Designing a minibinder for coronafacic acid synthetase

The target is coronafacic acid synthetase from Actinomycetes, or possibly one domain of it.

Target sequence: MITGSALVETDDPGTVGRRVPGVYADPVAWLMAETVAAALENCGDAAPDRPEEVGVIGVSERATRHTLRALAGSVPGGRISPMRFAGAGAGSLVGVVCSAFGFHGPVSMLPMPLTPAVPLTRALCGDWLLGDPPSAAHVLVVTHEVDDEGKHRAHCLVVSGPTPTRRPRRT

Starting binder sequence: DDDDNFGFDHPSDLNYMDEEDLAIVLYLYSLYVAQYGPSKKLEKVIEEAKKILKEKYGYTEEEIEKVINQ

Co-folded model of the target and the binder:
Amino acid sequence: MITGSALVETDDPGTVGRRVPGVYADPVAWLMAETVAAALENCGDAAPDRPEEVGVIGVSERATRHTLRALAGSVPGGRISPMRFAGAGAGSLVGVVCSAFGFHGPVSMLPMPLTPAVPLTRALCGDWLLGDPPSAAHVLVVTHEVDDEGKHRAHCLVVSGPTPTRRPRRT
Amino acid sequence: DDDDNFGFDHPSDLNYMDEEDLAIVLYLYSLYVAQYGPSKKLEKVIEEAKKILKEKYGYTEEEIEKVINQ
């Protein structure tokens, strides 16, 4: 069940205001984090409250390409930072989202186009939310695209599993 | 020299990279290795990048070495 959603568009993800102090990351990571924040706000009282039960799936074909290409352009000095190299990998997008919100449920990064990713995201949500036992109570599906004009668009869905029926308390 | 939090987690993460991106990954890893030594975590991903360049883009071993040693 979808319990929240948000869409954020920008011409320049580098201008997005949500940041984690001391963390260097690709601009797409911060756009995704901003979009997650908006989706959680739109959940209202249904927002996830147990960070160990929140999984994150990221989808982006462009992914961390900006950072990868920026590193290649800076390398004539012959030195590479391990942290900047790590940030060039697509998996860092979901890692930054998890760090920003304190989530430590299951994660997956799909550095691919959105259309073919849809069935994979559905399969992962089913595995995590409906498994025996479930791996998560909520899954954030955070997608990122860039259109023909260079505008970035990120979308987040908050997908929640079934709520167990509680028995009345005894004395 | 702490490399536990790499963003290159799985070989399939490379499937949608273009030829230039894959070449950049190989080159940057060679610089990483020169400065910090090899990473067991990254080797599966690096071997997949080489495989894609050979199988999809027709690279020879000599062309791979040229990319790495530029």
């Amino acid at each position: 069940m979808i319990t929240g959603s948000a869409l954020v568009e920008t011409d320049d993800p580098g201008t997005v205001g949500r940041r984690v102090p001391g963390v260097y990351a690709d601009p797409v990571a911060w756009l995704m984090a901003e979009t997650v924040a908006a989706a959680l706000e739109n959940c209202g009282d249904a927002a996830p409250d147990r960070p160990e039960e929140v999984g994150v799936i990221g989808v982006s074909e462009r992914a961390t390409r900006h950072t990868l290409r920026a590193l290649a352009g800076s390398v004539p000095g012959g030195r590479i930072s391990p942290m900047r190299f790590a940030g060039a990998g697509a998996g860092s997008l979901v890692g930054v989202v998890c760090s920003a919100f304190g989530f430590h449920g299951p994660v997956s990064m799909l550095p691919m186009p959105l259309t073919p990713a849809v069935p994979l995201t559905r399969a992962l949500c089913g595995d995590w939310l409906l498994g025996d036992p479930p791996s998560a109570a909520h899954v954030l599906v955070v997608t990122h695209e860039v259109d023909d004009e260079g505008k970035h668009r990120a979308h987040c869905l908050v997908v929640s599993g079934p709520t167990p029926t509680r028995r009345p308390r005894r004395t | 020299d702490d490399d536990d939090n790499f963003g290159f987690d799985h070989p399939s993460d490379l499937n949608y990279m273009d030829e230039e991106d894959l070449a950049i990954v190989l080159y940057l890893y060679s610089l990483y290795v020169a400065q910090y030594g090899p990473s067991k975590k990254l080797e599966k991903v690096i071997e997949e990048a080489k495989k894609i360049l050979k199988e999809k883009y027709g690279y020879t071993e000599e062309e791979i070495e040229k990319v790495i040693n530029q």

All structures and binding effects described here are predicted by computation, not measured in a laboratory.

1. Q: With the starting binder as the baseline, is there any binding benefit from G to Q at position 7? A: None, it is a large predicted liability. The binder's G7 lies in a loop whose backbone hydrogen bonds to the backbone of target A90 and G91. With glutamine, no reliable binding arrangement emerges. This close approach may depend on glycine's flexibility and lack of a side chain.

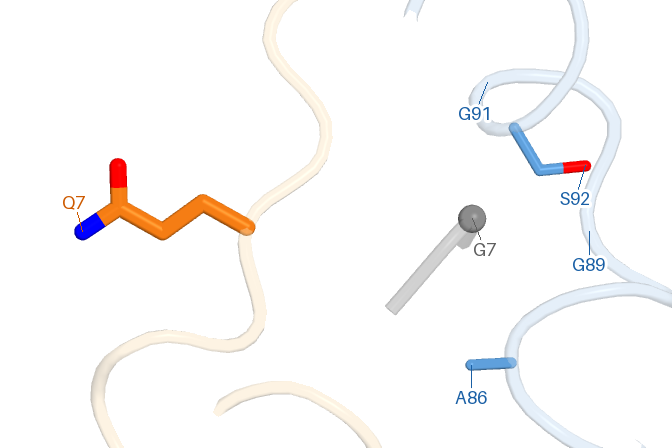
G to Q at position 7, overlaid on the baseline, with the old residue gray, the new one orange and target A86, G89, G91 and S92 blue. Throughout, dashed lines are the polar contacts of just the one model drawn; a bond that most other predictions lack is treated as absent in the text.

2. Q: Does F to M at position 8 compromise binding relative to the baseline? A: Yes, it is predicted to compromise it severely. In the same binder loop, F8 rests against target F85, A88 and G89. The methionine design cannot be placed with confidence. Both residues are hydrophobic, so methionine's long, flexible shape may be the problem.

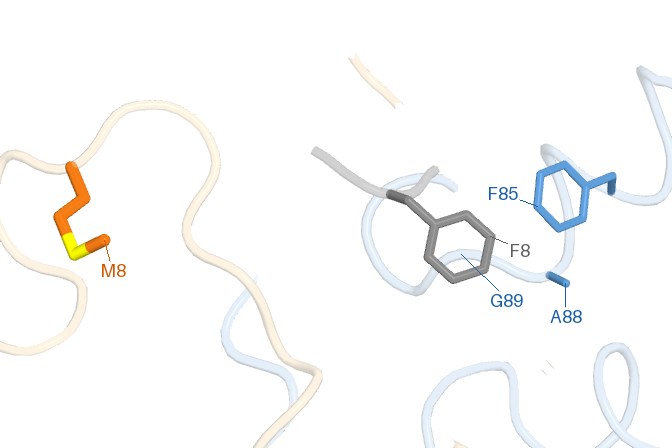
F to M at position 8, overlaid on the baseline near target F85, A88 and G89.

3. Q: Where does the design with Y to F at position 36 stand? A: Far behind the baseline in predicted binding. Y36, in the binder's second helix, hydrogen bonds to the backbone of target I80 and lies against P82. Phenylalanine lacks the hydroxyl, but the modelled complex is too uncertain to show whether that accounts for the loss.

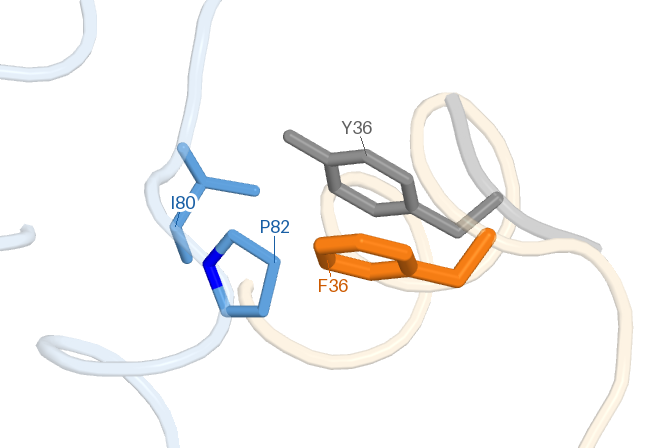
Y to F at position 36, overlaid on the baseline near target I80 and P82.

4. Q: After F to L at position 6, how well does the binder bind? A: Probably about as well as before, by prediction. The binder's loop residue F6 only grazes target A86, and leucine only grazes F85 and A86. Exchanging hydrophobic side chains seems to matter little with such light contact, and the baseline keeps F6.

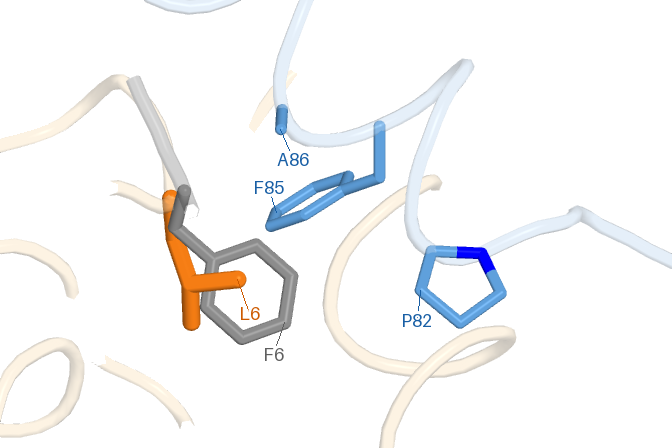
F to L at position 6, with target P82, F85 and A86.

5. Q: Is there any binding benefit from I to R at position 24? A: None, it is a serious liability in the model. I24, in the binder's second helix, nestles against target L68 and A72, while the arginine design finds no dependable fit. A long, positive side chain probably suits this nonpolar patch poorly, especially with target R69 nearby.

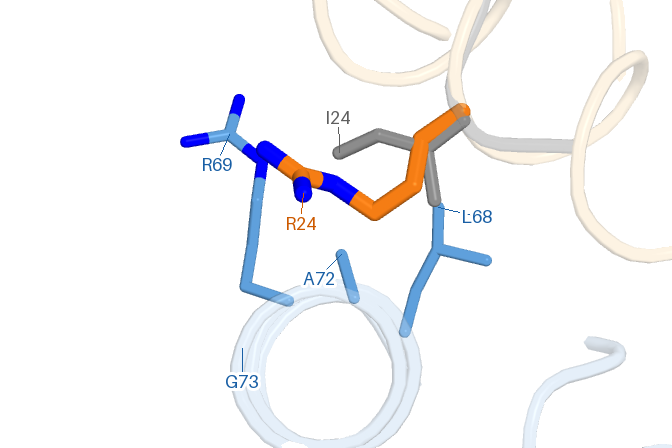
I to R at position 24, overlaid on the baseline near target L68, R69 and A72.

6. Q: Does F to V at position 8 compromise binding? A: No, it is a predicted improvement and becomes the baseline. Valine keeps contact with target G89 but gives up F85 and A88. Elsewhere, binder L31 and Y32 gain packing against target I80, and binder Y36 against target R79. Binder D18 loses its salt bridge to target R69, and binder D21 its contact with target L68. The compact, branched valine may let the second helix settle more favorably.

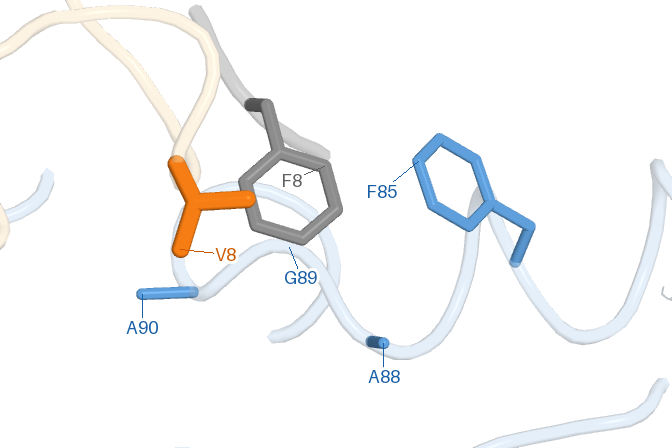
F to V at position 8, with target F85, A88, G89 and A90.

7. Q: Where does F to Y at position 6 leave the design? A: Far behind the baseline in computed binding. With V8 in place, the binder's F6 packs against target G91 and V107. Tyrosine leaves the binder without a trustworthy placement, perhaps because its hydroxyl is hard to accommodate at that nonpolar contact.

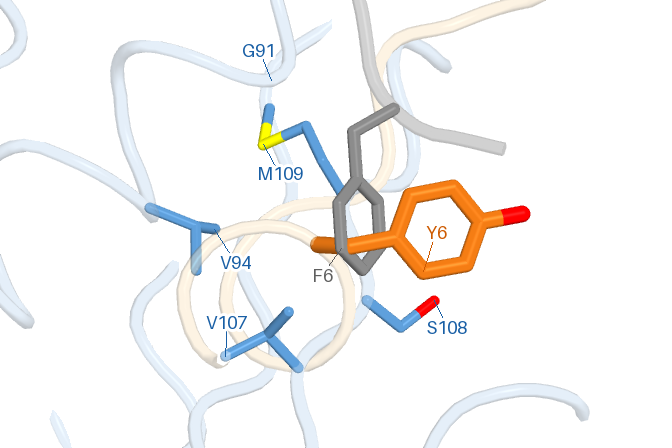
F to Y at position 6, overlaid on the baseline near target G91, V94 and V107.

8. Q: After F to V at position 6, how well does the binder bind? A: It is expected to bind much less well than before. No convincing complex emerges, and valine may be too short to replace the ring against target G91 and V107. Leucine is tolerated in the starting binder, but there this position makes hardly any contact.

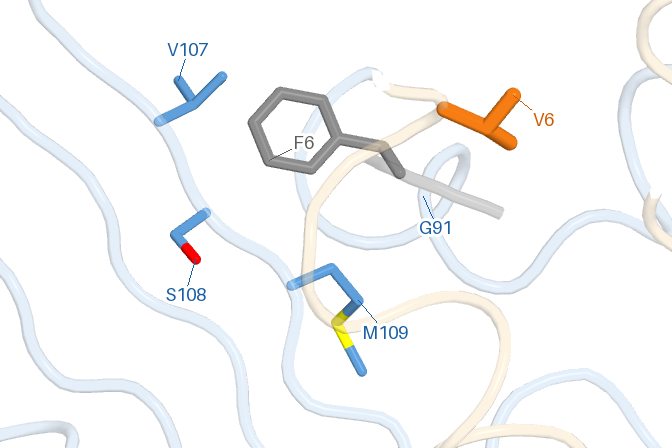
F to V at position 6, overlaid on the baseline near target G91, V107 and M109.

9. Q: Does binding benefit from L to W at position 28? A: No, the mutation is a major predicted liability. L28, in the middle of the binder's second helix, fits against target L68, L71 and A72. With tryptophan, the binder sits differently: the new residue hydrogen bonds to the backbone of target M109 and contacts L110, M112, L120 and L124. The large ring probably does not fit the original site.

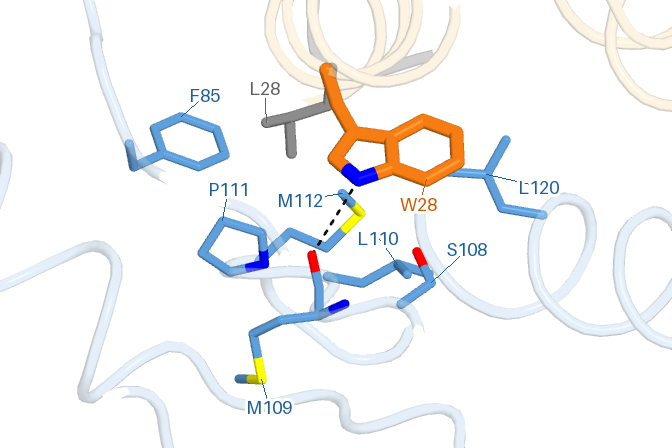
L to W at position 28, with the designs superimposed near target M109, L110, M112 and L120.

10. Q: Does D to N at position 21 compromise binding? A: Yes, greatly, according to the prediction. D21, early in the binder's second helix, packs against target R65 and forms salt bridges with R65 and R69. Asparagine is similar in size and still polar, but uncharged. The design has no well-defined placement, so the loss cannot be pinned on charge alone.

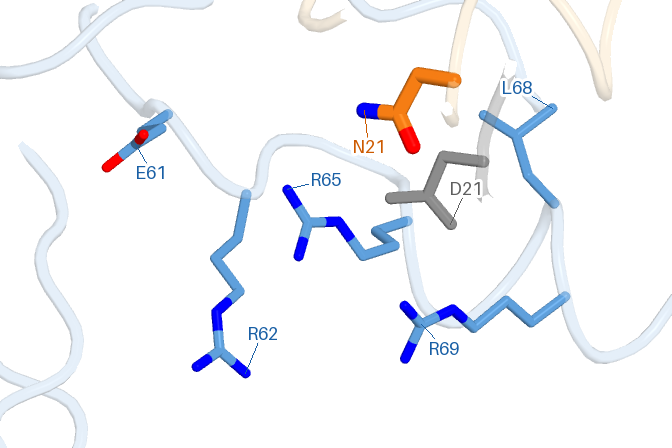
D to N at position 21, with target R65, L68 and R69.

11. Q: Where does the design with D to Y at position 9 stand? A: Ahead in predicted binding, so it becomes the baseline. The binder's loop residue D9 has no consistent target contact. Tyrosine packs against target L68, G89, A90 and P111 and hydrogen bonds to T64, including its backbone. A ring covering nonpolar surface, tipped by a hydroxyl with polar partners, apparently outweighs the lost contact between binder V25 and target L68.

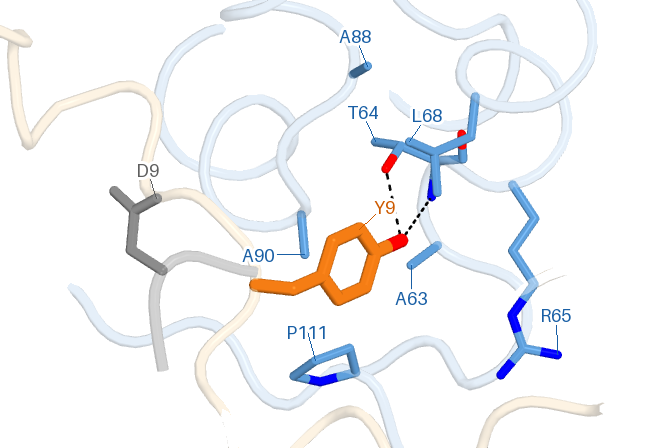
D to Y at position 9, with the designs superimposed near target T64, L68, A90 and P111.

12. Q: After F to L at position 6 in this baseline, how well does the binder bind? A: About as well as before, the model suggests. The binder's F6 now merely brushes target A86, G91 and S92, and leucine makes no lasting contact. Again there seems to be little to lose, and F6 stays.

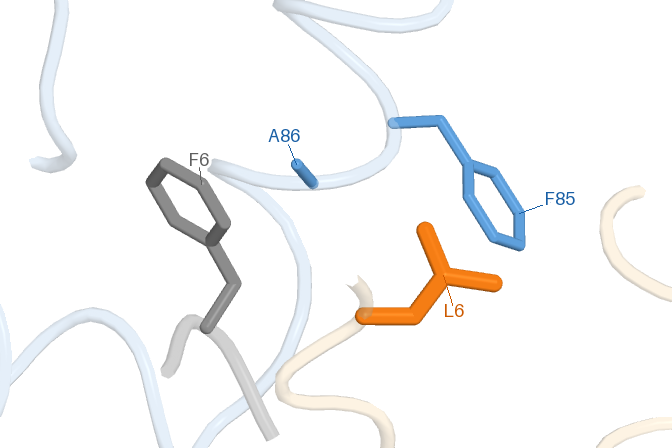
F to L at position 6, with the designs superimposed near target F85 and A86.

13. Q: Is there any binding benefit from Y to V at position 32? A: None, it is a predicted liability. Either residue reaches target I80 and F85 from the binder's second helix, but the smaller valine probably covers them less fully than an aromatic ring does. Binder I24 also loses contact with target A72.

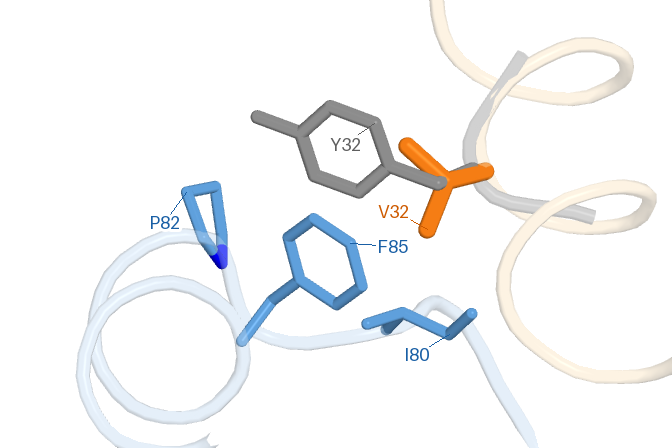
Y to V at position 32, with target I80, P82 and F85.

14. Q: Does Q to R at position 35 compromise binding? A: Yes, modelled binding weakens. Q35, late in the binder's second helix, hydrogen bonds to the backbone of target G78 and I80 and lies along R79. Arginine gives up these contacts and puts a positive charge near target R79, which likely repels it. New packing between binder F6 and target G91 does not compensate.

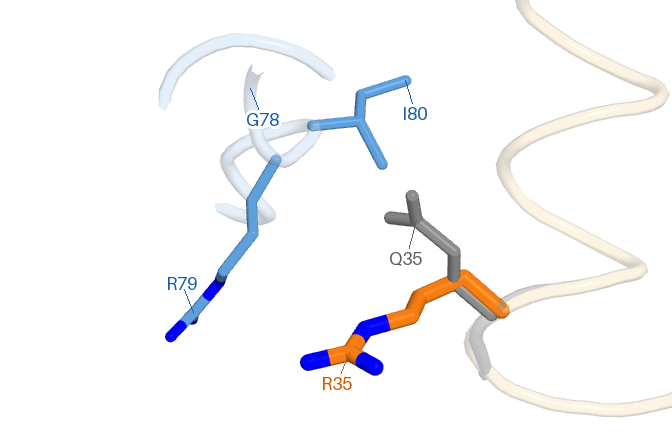
Q to R at position 35, with target G78, R79 and I80.

15. Q: Where does D to V at position 21 leave the design? A: Ahead in computed binding, and it becomes the baseline. Valine forfeits the salt bridges to target R65 and R69 but still packs against R65. Binder Y9 gains contact with target A63, and binder V25 regains target L68. Since asparagine also removes the charge and fares poorly in an earlier baseline, the benefit plausibly comes from valine's nonpolar shape against the hydrocarbon part of R65.

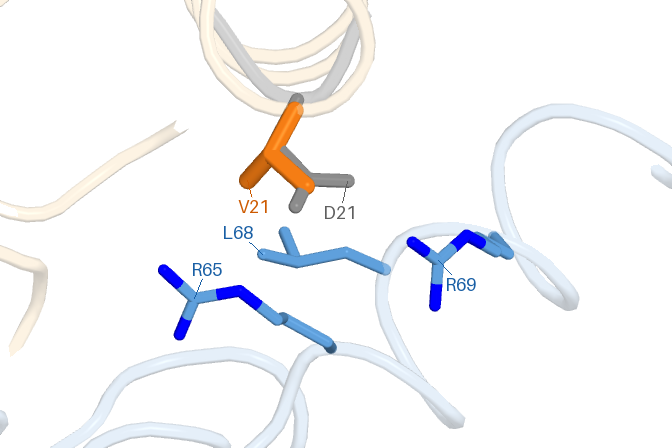
D to V at position 21, with target R65, L68 and R69.

16. Q: After Y to P at position 9, how well does the binder bind? A: Probably far less well than before, by prediction. Proline retains neither tyrosine's hydrogen bonds to target T64 nor its packing with A63, L68, G89, A90 and P111. Binder G7 also loses its backbone bond to target G91, and binder I24 its contact with target A72. Proline's rigid backbone may distort the loop as well.

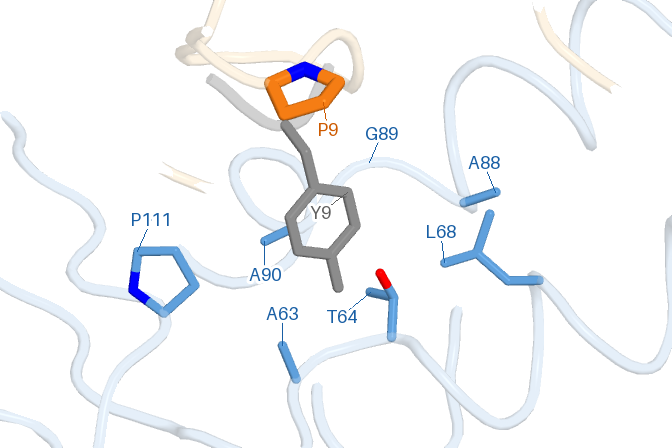
Y to P at position 9, with target A63, T64, L68, G89, A90 and P111.

17. Q: Does binding benefit from Y to W at position 29? A: No, it is a computed liability. Y29, in the binder's second helix, touches target F85, and tryptophan reaches L68 too. However, binder G7 loses its backbone bonds to target A90 and G91, and binder Y9 loses target A63. The extra bulk may push the binder's loop out of place.

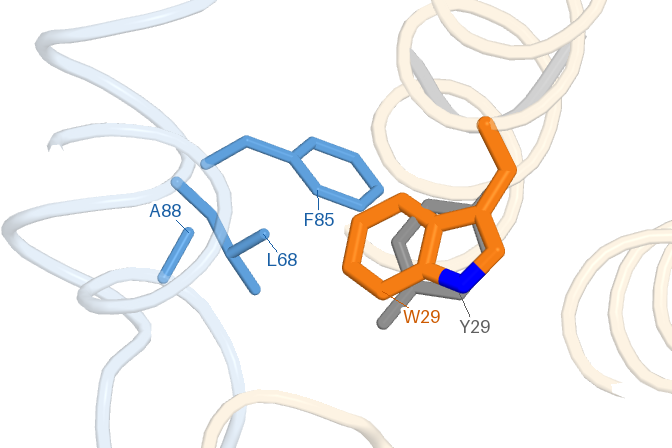
Y to W at position 29, with target L68, F85 and A88.

18. Q: Does Y to I at position 36 compromise binding? A: No, it roughly matches the baseline in the prediction, and Y36 is kept. Isoleucine gives up packing with target R79 and P82 and the hydrogen bond to I80, while binder Q35 loses its bond to target G78. Those contacts appear dispensable in this baseline, and they do not explain why phenylalanine fares so poorly in the starting binder.

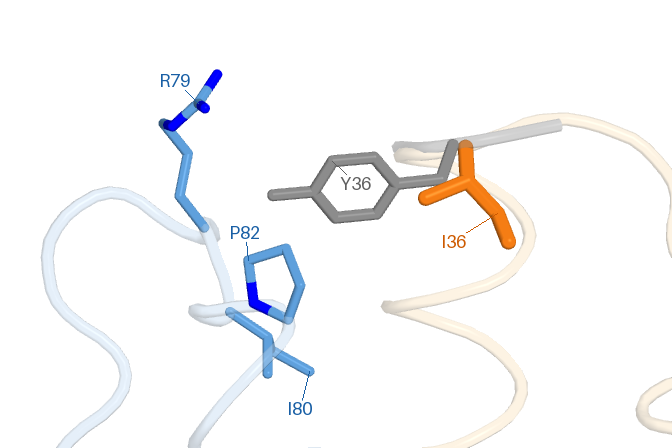
Y to I at position 36, with target R79, I80 and P82.

The best design carries F to V at position 8, D to Y at position 9 and D to V at position 21. Its predicted binding is far better than the starting binder's, and its interface is modelled with confidence.

Final binder sequence: DDDDNFGVYHPSDLNYMDEEVLAIVLYLYSLYVAQYGPSKKLEKVIEEAKKILKEKYGYTEEEIEKVINQ

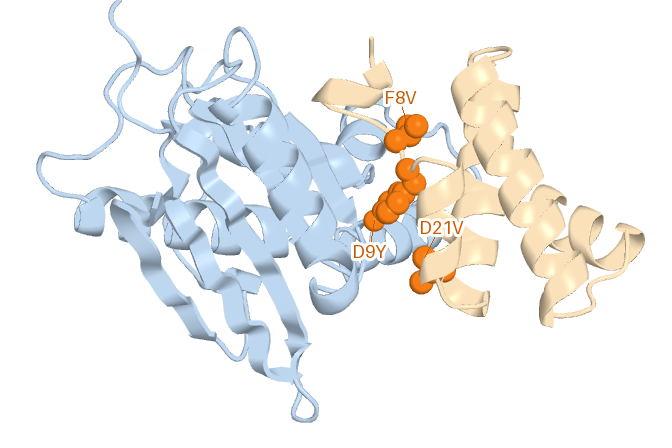
The whole final complex, with the target pale blue, the binder pale orange and the side chains that differ from the start as orange spheres.

For this target, the predictions favor a close-fitting loop beside a largely hydrophobic helix face. In the binder's loop, they favor glycine at 7 for backbone pairing with target A90 and G91, compact valine at 8, and tyrosine at 9 to pack among target L68, A90 and P111 while hydrogen bonding to T64.

Along the binder's second helix, they favor valine at 21 against target R65, medium-sized aliphatic residues at 24 and 28 against target L68 and A72, tyrosines at 29 and 32 against target F85, and neutral glutamine at 35 to bond with the backbone of target G78 and I80.

They disfavor glutamine at binder position 7, methionine at 8, proline at 9, asparagine at 21, arginine at 24 or 35, tryptophan at 28 or 29, and valine at 32. Binder F6 and Y36 are safest left alone: leucine at 6 and isoleucine at 36 are neutral in the baselines where they are tried, but tyrosine or valine at 6 and phenylalanine at 36 carry large predicted costs.